The binding site on this bacterial GAD-like protein mixes two kinds of chemistry. Leucines, isoleucines and aromatic rings offer greasy surface to bury, but acidic side chains lie among them. A binder, here a nanobody (VHH), has to cover the former without stripping water from the latter and leaving them unpaired. All structures and binding effects described here are computed, and none is measured.

Target sequence: MRGSKMLRDFKKEKEMPKEIIEKYKGQVLNEIIEIWKNYGLGNFLNGYLRVINPDDYKELVEETYFSGKESIPLFTTAFADVITWENNNI

Starting nanobody: DVQLQESGGGSVQAGGSLTLSCTASGLSSSILLMGWYRQAPGKERELIATIRLNGRIDYKDSVQGRFIITRDNTGDNTKSTVTLQMNRLKPEDTAVYYCNTFSLLSQLSTWGQGTRVTVSS

Predicted structure:
């Protein structure tokens, strides 16, 4: 696992479930998949960013973002915002 | 790898202003987030301001309205510069200020060495 060399300040909370990783392969950037595999669920940047399970946040994104059904939530921020993968971009 | 150059720190009287600058080179076009953090003596490092590649800005409540973060990616595929304009400075703003970048494509979080800011009564 090479996580500590890349995201040195990552604080792991849990593993990302394998079924979530398999579900989203090909739907998000491969670097996101690698973050899930190598780091899991947790936070970094002194808690500014949290890696989250997209399925836990889909309802919120669909209610809040105008293109919510096409958005895959990837991170939350310390300011109660969600960073999503949309149309091959964040 | 991303390389950071920080500048702009120093000492100032309360009510004064300072501008911090941080230039990231190496992977600047892929940098999702740039931000400023600070660590006061005896305290944990805290986020004070961030700016995303898409322009979204977040401020810590205690600096909202006094600090202005800006980011320049225009015409530079290899460098990005983030600036923190700090106005109406207070003694409690005394800290070491750190620039940070996060690049999703390289999975790299990079921290500056820190710039001391001292605000005198």
């Amino acid at each position: 696992m090479r996580g500590s060399k890349m995201l040195r300040d990552f604080k792991k909370e849990k593993e990302m479930p394998k079924e979530i990783i398999e579900k989203y392969k090909g739907q998000v950037l491969n670097e996101i998949i690698e973050i899930w595999k190598n780091y899991g669920l947790g936070n970094f940047l002194n808690g500014y960013l949290r890696v989250i399970n997209p399925d836990d946040y889909k309802e919120l994104v669909e209610e809040t973002y105008f293109s919510g059904k096409e958005s895959i939530p990837l991170f939350t921020t310390a300011f109660a915002d969600v960073i999503t993968w949309e149309n091959n971009n964040i | 790898d991303v390389q950071l150059q920080e500048s702009g720190g120093g000492s100032v009287q309360a009510g004064g202003s300072l501008t911090l600058s941080c230039t990231a080179s190496g992977l600047s076009s892929s940098i999702l987030l740039m931000g400023w953090y600070r660590q006061a003596p005896g305290k944990e490092r805290e986020l004070i301001a961030t700016i995303r590649l898409n322009g979204r800005i977040d401020y810590k409540d205690s600096v909202q309205g006094r600090f202005i973060i800006t980011r320049d990616n225009t015409g530079d595929n290899t460098k990005s510069t983030v600036t923190l304009q700090m106005n109406r400075l207070k003694p409690e703003d005394t800290a070491v200020y750190y620039c940070n970048t996060f690049s999703l494509l390289s999975q790299l979080s990079t921290w500056g060495q820190g710039t001391r800011v001292t605000v005198s009564s």

Numbering runs sequentially along each chain and follows no antibody scheme. At the start, the binder's CDR3 loop lies against target residues including Leu7, Leu29 and Ile35, CDR2 faces Tyr48, Phe79 and Asp81, and CDR1 and the framework add further contacts. Each mutant is compared with the parent, meaning the best design so far.

## Ser109 to phenylalanine

S109F, in CDR3, ranks far worse than the parent. The binder's Ser109 makes a backbone-to-backbone hydrogen bond with target Met6, whereas the mutant cannot be placed on the target with confidence. A large ring may not fit where the two main chains come so close.

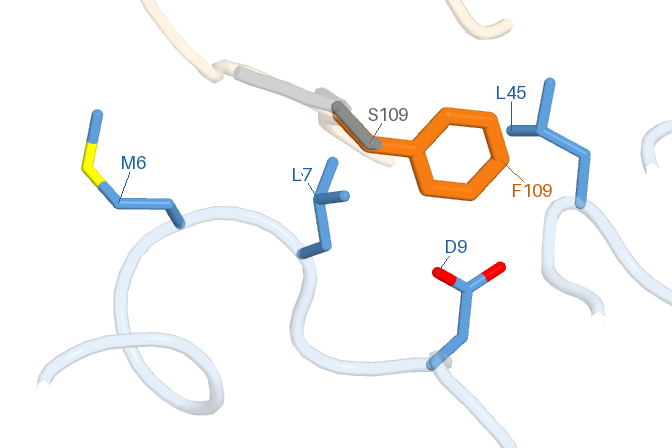
S109F laid onto the parent's pose near target Met6, Leu7, Asp9 and Leu45, with the old side chain gray, the new one orange and target residues blue. Throughout, dashed lines are the polar contacts of just the one model drawn; the text counts only contacts that most of the models share.

## Leu108 to glutamine

L108Q leaves predicted affinity about the same. The binder's leucine only grazes target Met6, and so does the glutamine, which suggests that little depends on the polarity of this CDR3 side chain.

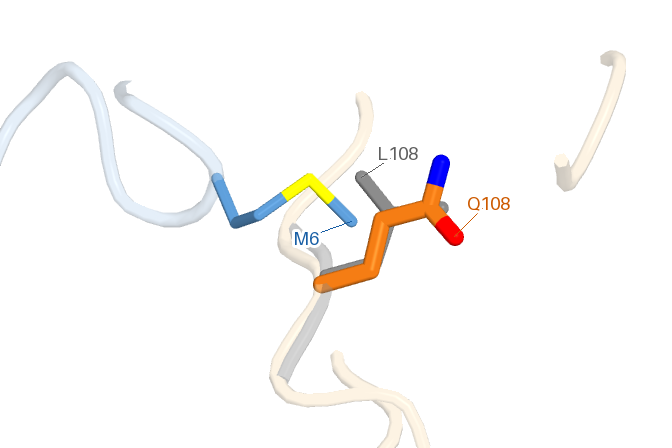
L108Q beside target Met6.

## Asp58 to glutamate

With D58E, in CDR2, predicted affinity increases. The binder's Asp58 hydrogen-bonds to target Tyr48 and rests against Tyr48 and Phe79. Glutamate keeps these contacts and also touches and hydrogen-bonds to target Thr77, while binder Phe102 picks up target Leu45. The extra methylene's reach apparently outweighs bringing a negative charge near target Asp81. This mutant becomes the parent.

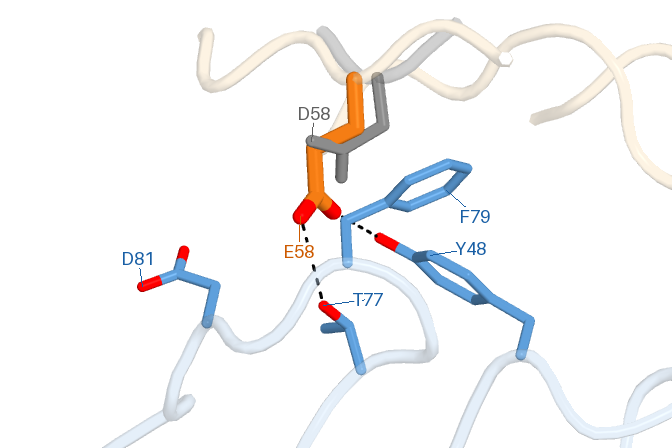
D58E with target Tyr48, Thr77, Phe79 and Asp81.

## Leu108 to isoleucine

L108I ranks level with the parent. The binder's Leu108 has no consistent contact in this parent; isoleucine settles against target Met6, but binder Phe102 loses target Leu45. As with glutamine, the calculation shows no preference, and leucine stays.

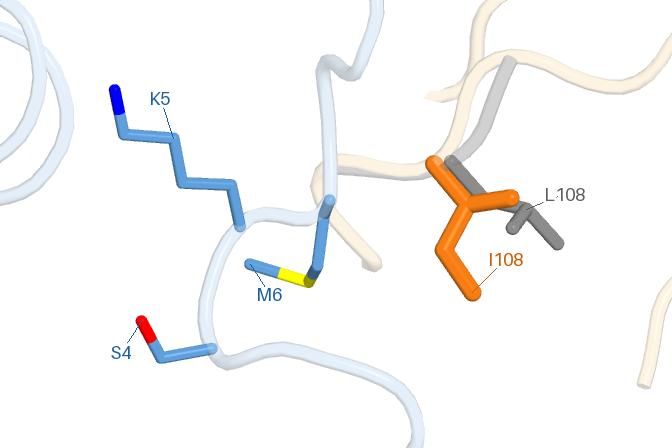
L108I near target Ser4, Lys5 and Met6.

## Ser109 to arginine

S109R is strongly disfavored by the calculation. In this parent the binder's serine only brushes target Met6 and Leu45, yet replacing it leaves no reliable model of the complex. Arginine and phenylalanine differ in chemistry but are both large, so lack of room is the simplest inference.

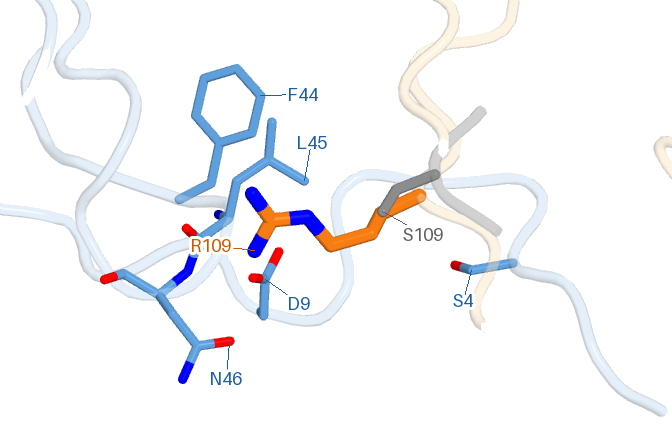
S109R laid onto the parent's pose near target Asp9, Phe44, Leu45 and Asn46.

## Arg52 to serine

R52S, in CDR2, is expected to be a much weaker binder. The binder's Arg52 forms a salt bridge with target Asp81 and lies against Ile83, using both its charged tip and its length. Serine holds no lasting contact. A new hydrogen bond from binder Gln107 to the backbone of target Glu31 evidently cannot compensate.

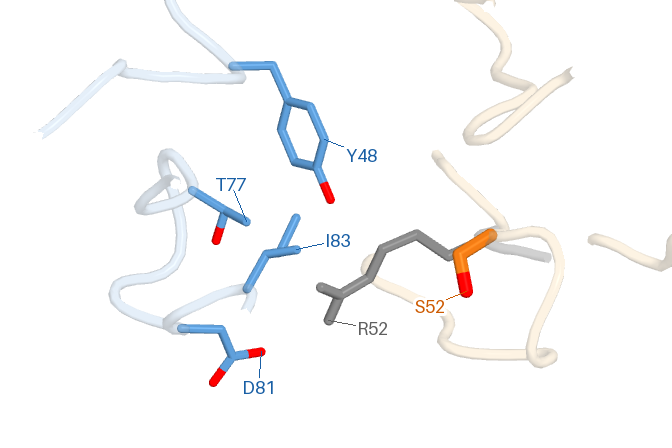
R52S with target Tyr48, Thr77, Asp81 and Ile83.

## Gln107 to isoleucine

Q107I, in CDR3, is superior by the score. The binder's glutamine hydrogen-bonds to target Glu34 and touches Ile35. Isoleucine gives up that bond but nestles among target Leu7, Glu31 and Ile35, and burying this largely nonpolar surface is probably worth more. Binder Ser109 also gains a hydrogen bond to target Asp9, and binder Trp111 meets target Leu45, though binder Glu58 no longer presses against target Thr77. The new parent carries D58E and Q107I.

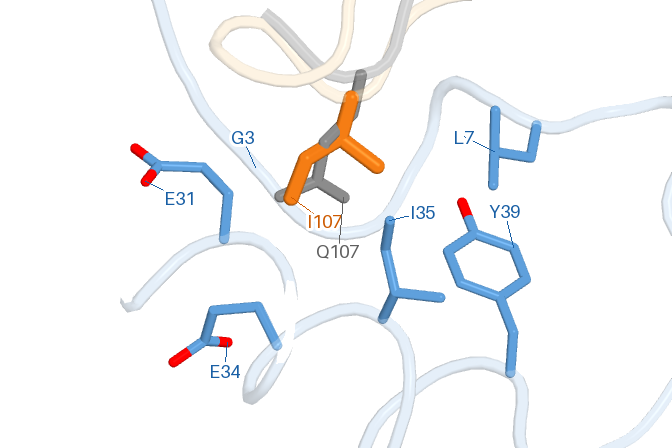
Q107I among target Leu7, Glu31, Glu34 and Ile35.

## Tyr59 to leucine

Y59L makes no appreciable difference to the ranking. Either side chain at this CDR2 position only skims target Phe79, so the ring appears to contribute little. Binder Ile107 adds a contact with target Glu34, but the parent is kept.

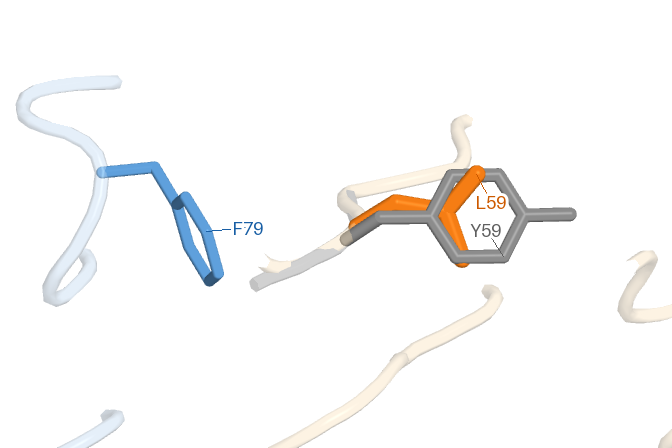
Y59L beside target Phe79.

## Ile107 to glycine

On making I107G, predicted affinity decreases sharply. Without a side chain, the binder has only glancing contact here with target Leu7, Glu31 and Ile35. Hydrogen bonds from binder Tyr37 to the target Leu45 backbone and from binder Ser109 to target Asp9 disappear too. Binder Phe102 and Leu104 now reach target Phe75, perhaps because the loop shifts once the isoleucine is gone.

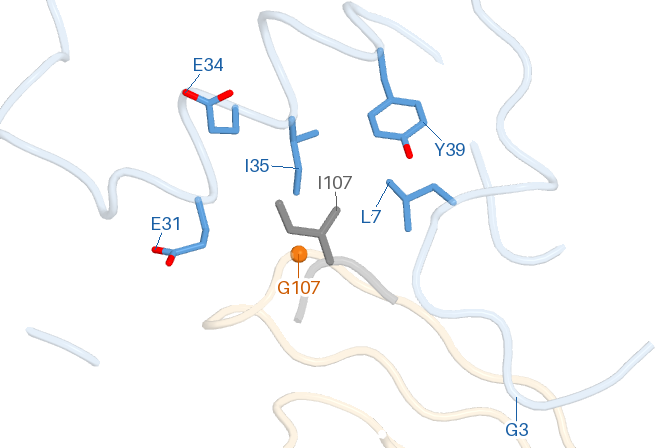
I107G with target Leu7, Glu31, Glu34 and Ile35.

## Arg52 to tyrosine

R52Y ranks worse. The binder's tyrosine hydrogen-bonds to target Tyr48, but the salt bridge to Asp81 and the contact with Ile83 are gone. Hydrogen bonds from binder Arg45 to target Asn46 and from binder Thr50 to target Tyr48 are also lost. Since a small and a large neutral residue both fall short, arginine's charge and reach are probably what matter.

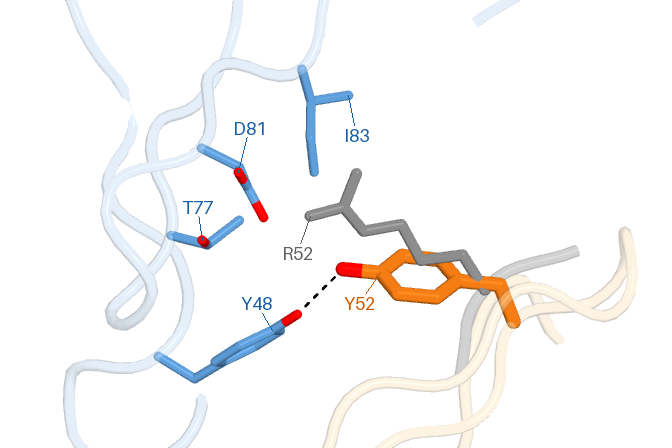
R52Y with target Tyr48, Thr77, Asp81 and Ile83.

## Ile107 to tyrosine

The calculation heavily disfavors I107Y. The ring lies along target Glu31, Glu34 and Ile35 but misses Leu7, which the isoleucine reaches. Nearby, binder Ser109 loses its hydrogen bonds to target Met6 and Asp9. A side chain this bulky may push the loop away from the target's N-terminal segment.

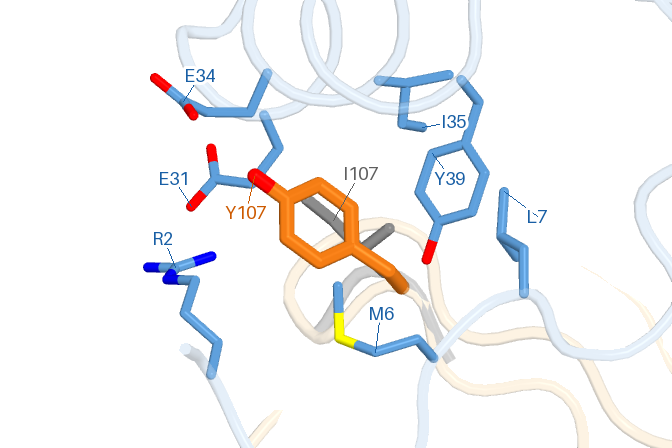
I107Y with target Met6, Leu7, Glu31, Glu34 and Ile35.

## Ile107 to alanine

I107A is markedly inferior by the score. Of the isoleucine's target partners, alanine keeps only Ile35. As with glycine, binder Phe102 and Leu104 pick up target Phe75, and binder Tyr37 loses its hydrogen bond to target Leu45. Among the residues tried here, only isoleucine firmly bridges target Leu7 and Ile35, which points to a need for the right size and shape as well as hydrophobicity.

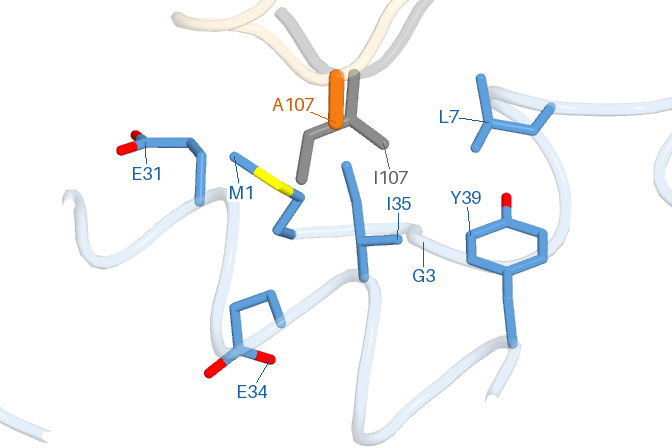
I107A with target Leu7, Glu31, Glu34 and Ile35.

## Thr50 to tryptophan

T50W, in CDR2, brings a large drop in predicted affinity. The binder's threonine touches and hydrogen-bonds to target Tyr48. Tryptophan loses the bond and spreads over Tyr48, Thr77 and Phe79. Binder Tyr37 and Leu47 make new contacts with target Tyr48, but binder Leu33 loses it, and Tyr37 lets go of target Leu45. The indole seems to win its surface by displacing its neighbors.

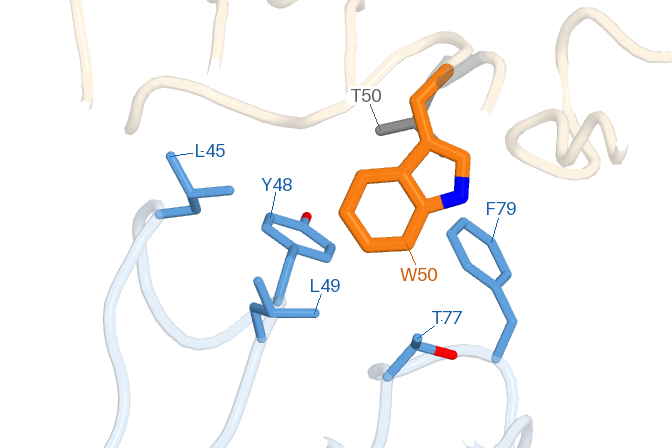
T50W with target Leu45, Tyr48, Thr77 and Phe79.

## Leu105 to glutamine

L105Q, in CDR3, is neither favored nor disfavored. The binder's leucine leans on target Leu29, while glutamine only brushes Lys5, Leu29 and Glu31. That hydrophobic contact appears to be worth little, and the parent stands.

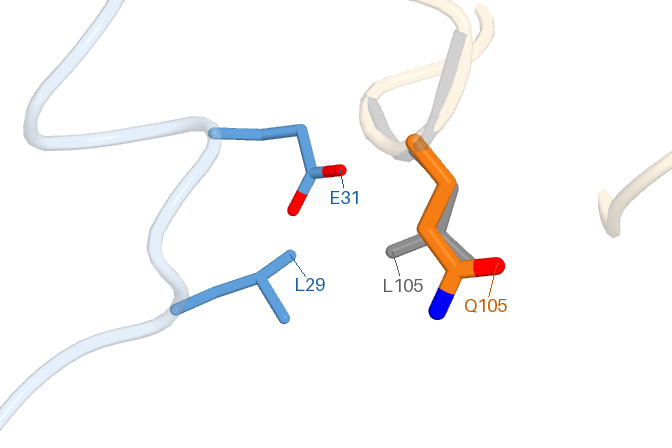
L105Q near target Leu29 and Glu31.

## Leu33 to valine

L33V, in CDR1, is expected to be a stronger binder. The binder's leucine touches target Leu45, Tyr48 and Leu49, whereas the shorter valine touches only Tyr48, and binder Thr50 loses its hydrogen bond to that tyrosine. These losses do not explain the gain; relief of crowding is one possibility. L33V joins D58E and Q107I in the parent.

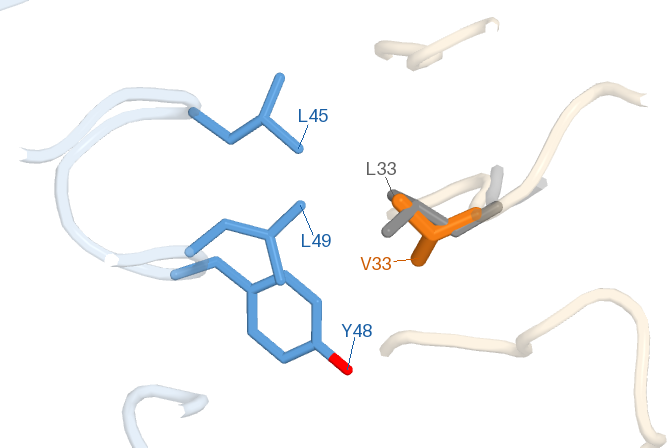
L33V with target Leu45, Tyr48 and Leu49.

## Leu105 to arginine

Predicted affinity holds steady with L105R. The binder's arginine rests on target Leu29 as leucine does, presumably through its aliphatic stem. It forms no salt bridge with nearby target Glu31, and the edit is not kept.

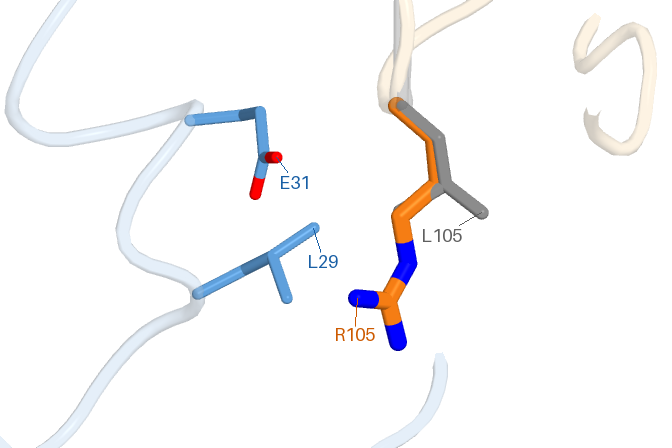
L105R near target Leu29 and Glu31.

## Arg56 to lysine

R56K, in CDR2, ranks about the same as the parent. The binder's lysine preserves the salt bridge that arginine makes with target Asp81, so either cation seems to serve. Arginine stays.

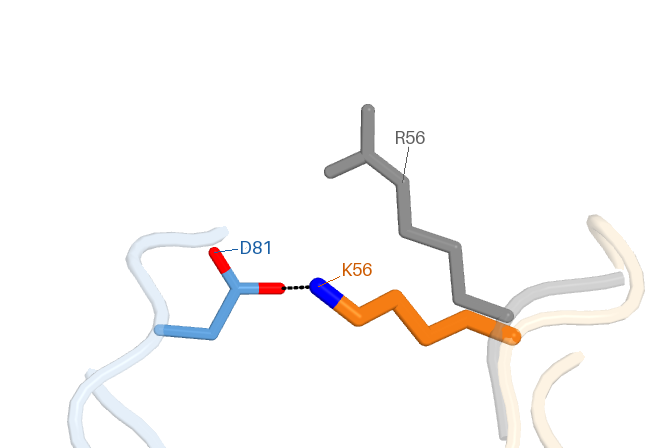
R56K beside target Asp81.

## Leu105 to phenylalanine

L105F is on a par with the parent by the score. The ring takes over the binder leucine's contact with target Leu29 and adds none. Polar, charged and aromatic replacements all fare alike here, as would be expected at a rim position with room to spare.

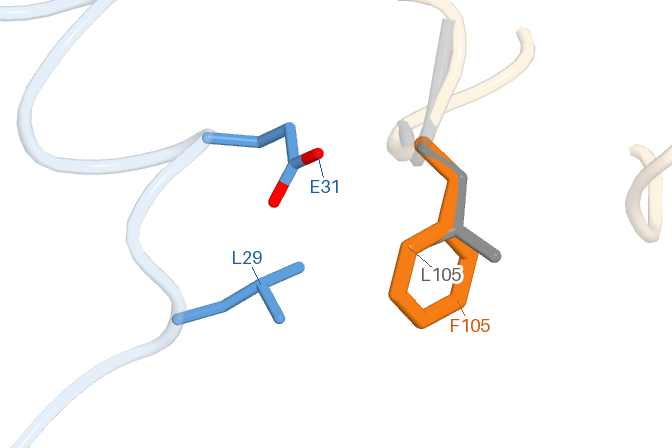
L105F near target Leu29 and Glu31.

## What the target wants

The best design overall carries L33V, D58E and Q107I. It ranks far better than the starting nanobody, and its interface is predicted with confidence.

Final sequence: DVQLQESGGGSVQAGGSLTLSCTASGLSSSILVMGWYRQAPGKERELIATIRLNGRIEYKDSVQGRFIITRDNTGDNTKSTVTLQMNRLKPEDTAVYYCNTFSLLSILSTWGQGTRVTVSS

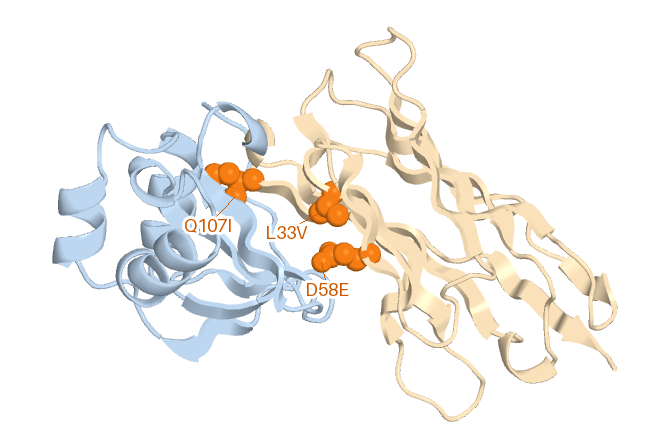
The whole final complex, with the target pale blue, the binder pale orange and the side chains that differ from the start as orange spheres.

In CDR3, the predictions favor a medium-sized, branched hydrophobic residue at binder position 107, with isoleucine spanning target Leu7 and Ile35. They favor the small serine at 109, where the binder hydrogen-bonds to the target's Met6 backbone and to Asp9.

Around target Tyr48, the calculation prefers compact residues, valine at binder position 33 and threonine at 50, together with glutamate at 58, long enough to hydrogen-bond to target Thr77 as well. Target Asp81 is best met with positive charge: arginine at binder position 52, and arginine or lysine at 56.

Binder Phe102 and Leu104 cover further hydrophobic surface, and framework residues Tyr37, Arg45, Leu47 and Trp111 contact the region around target Leu45, Asn46 and Tyr48, but none of these was varied. Binder positions 59, 105 and 108 tolerate the replacements tried, with no predicted gain.

The predictions argue against bulky side chains at binder positions 50 and 109, against either a tiny residue or a tyrosine at 107, and against giving up the salt bridge at 52.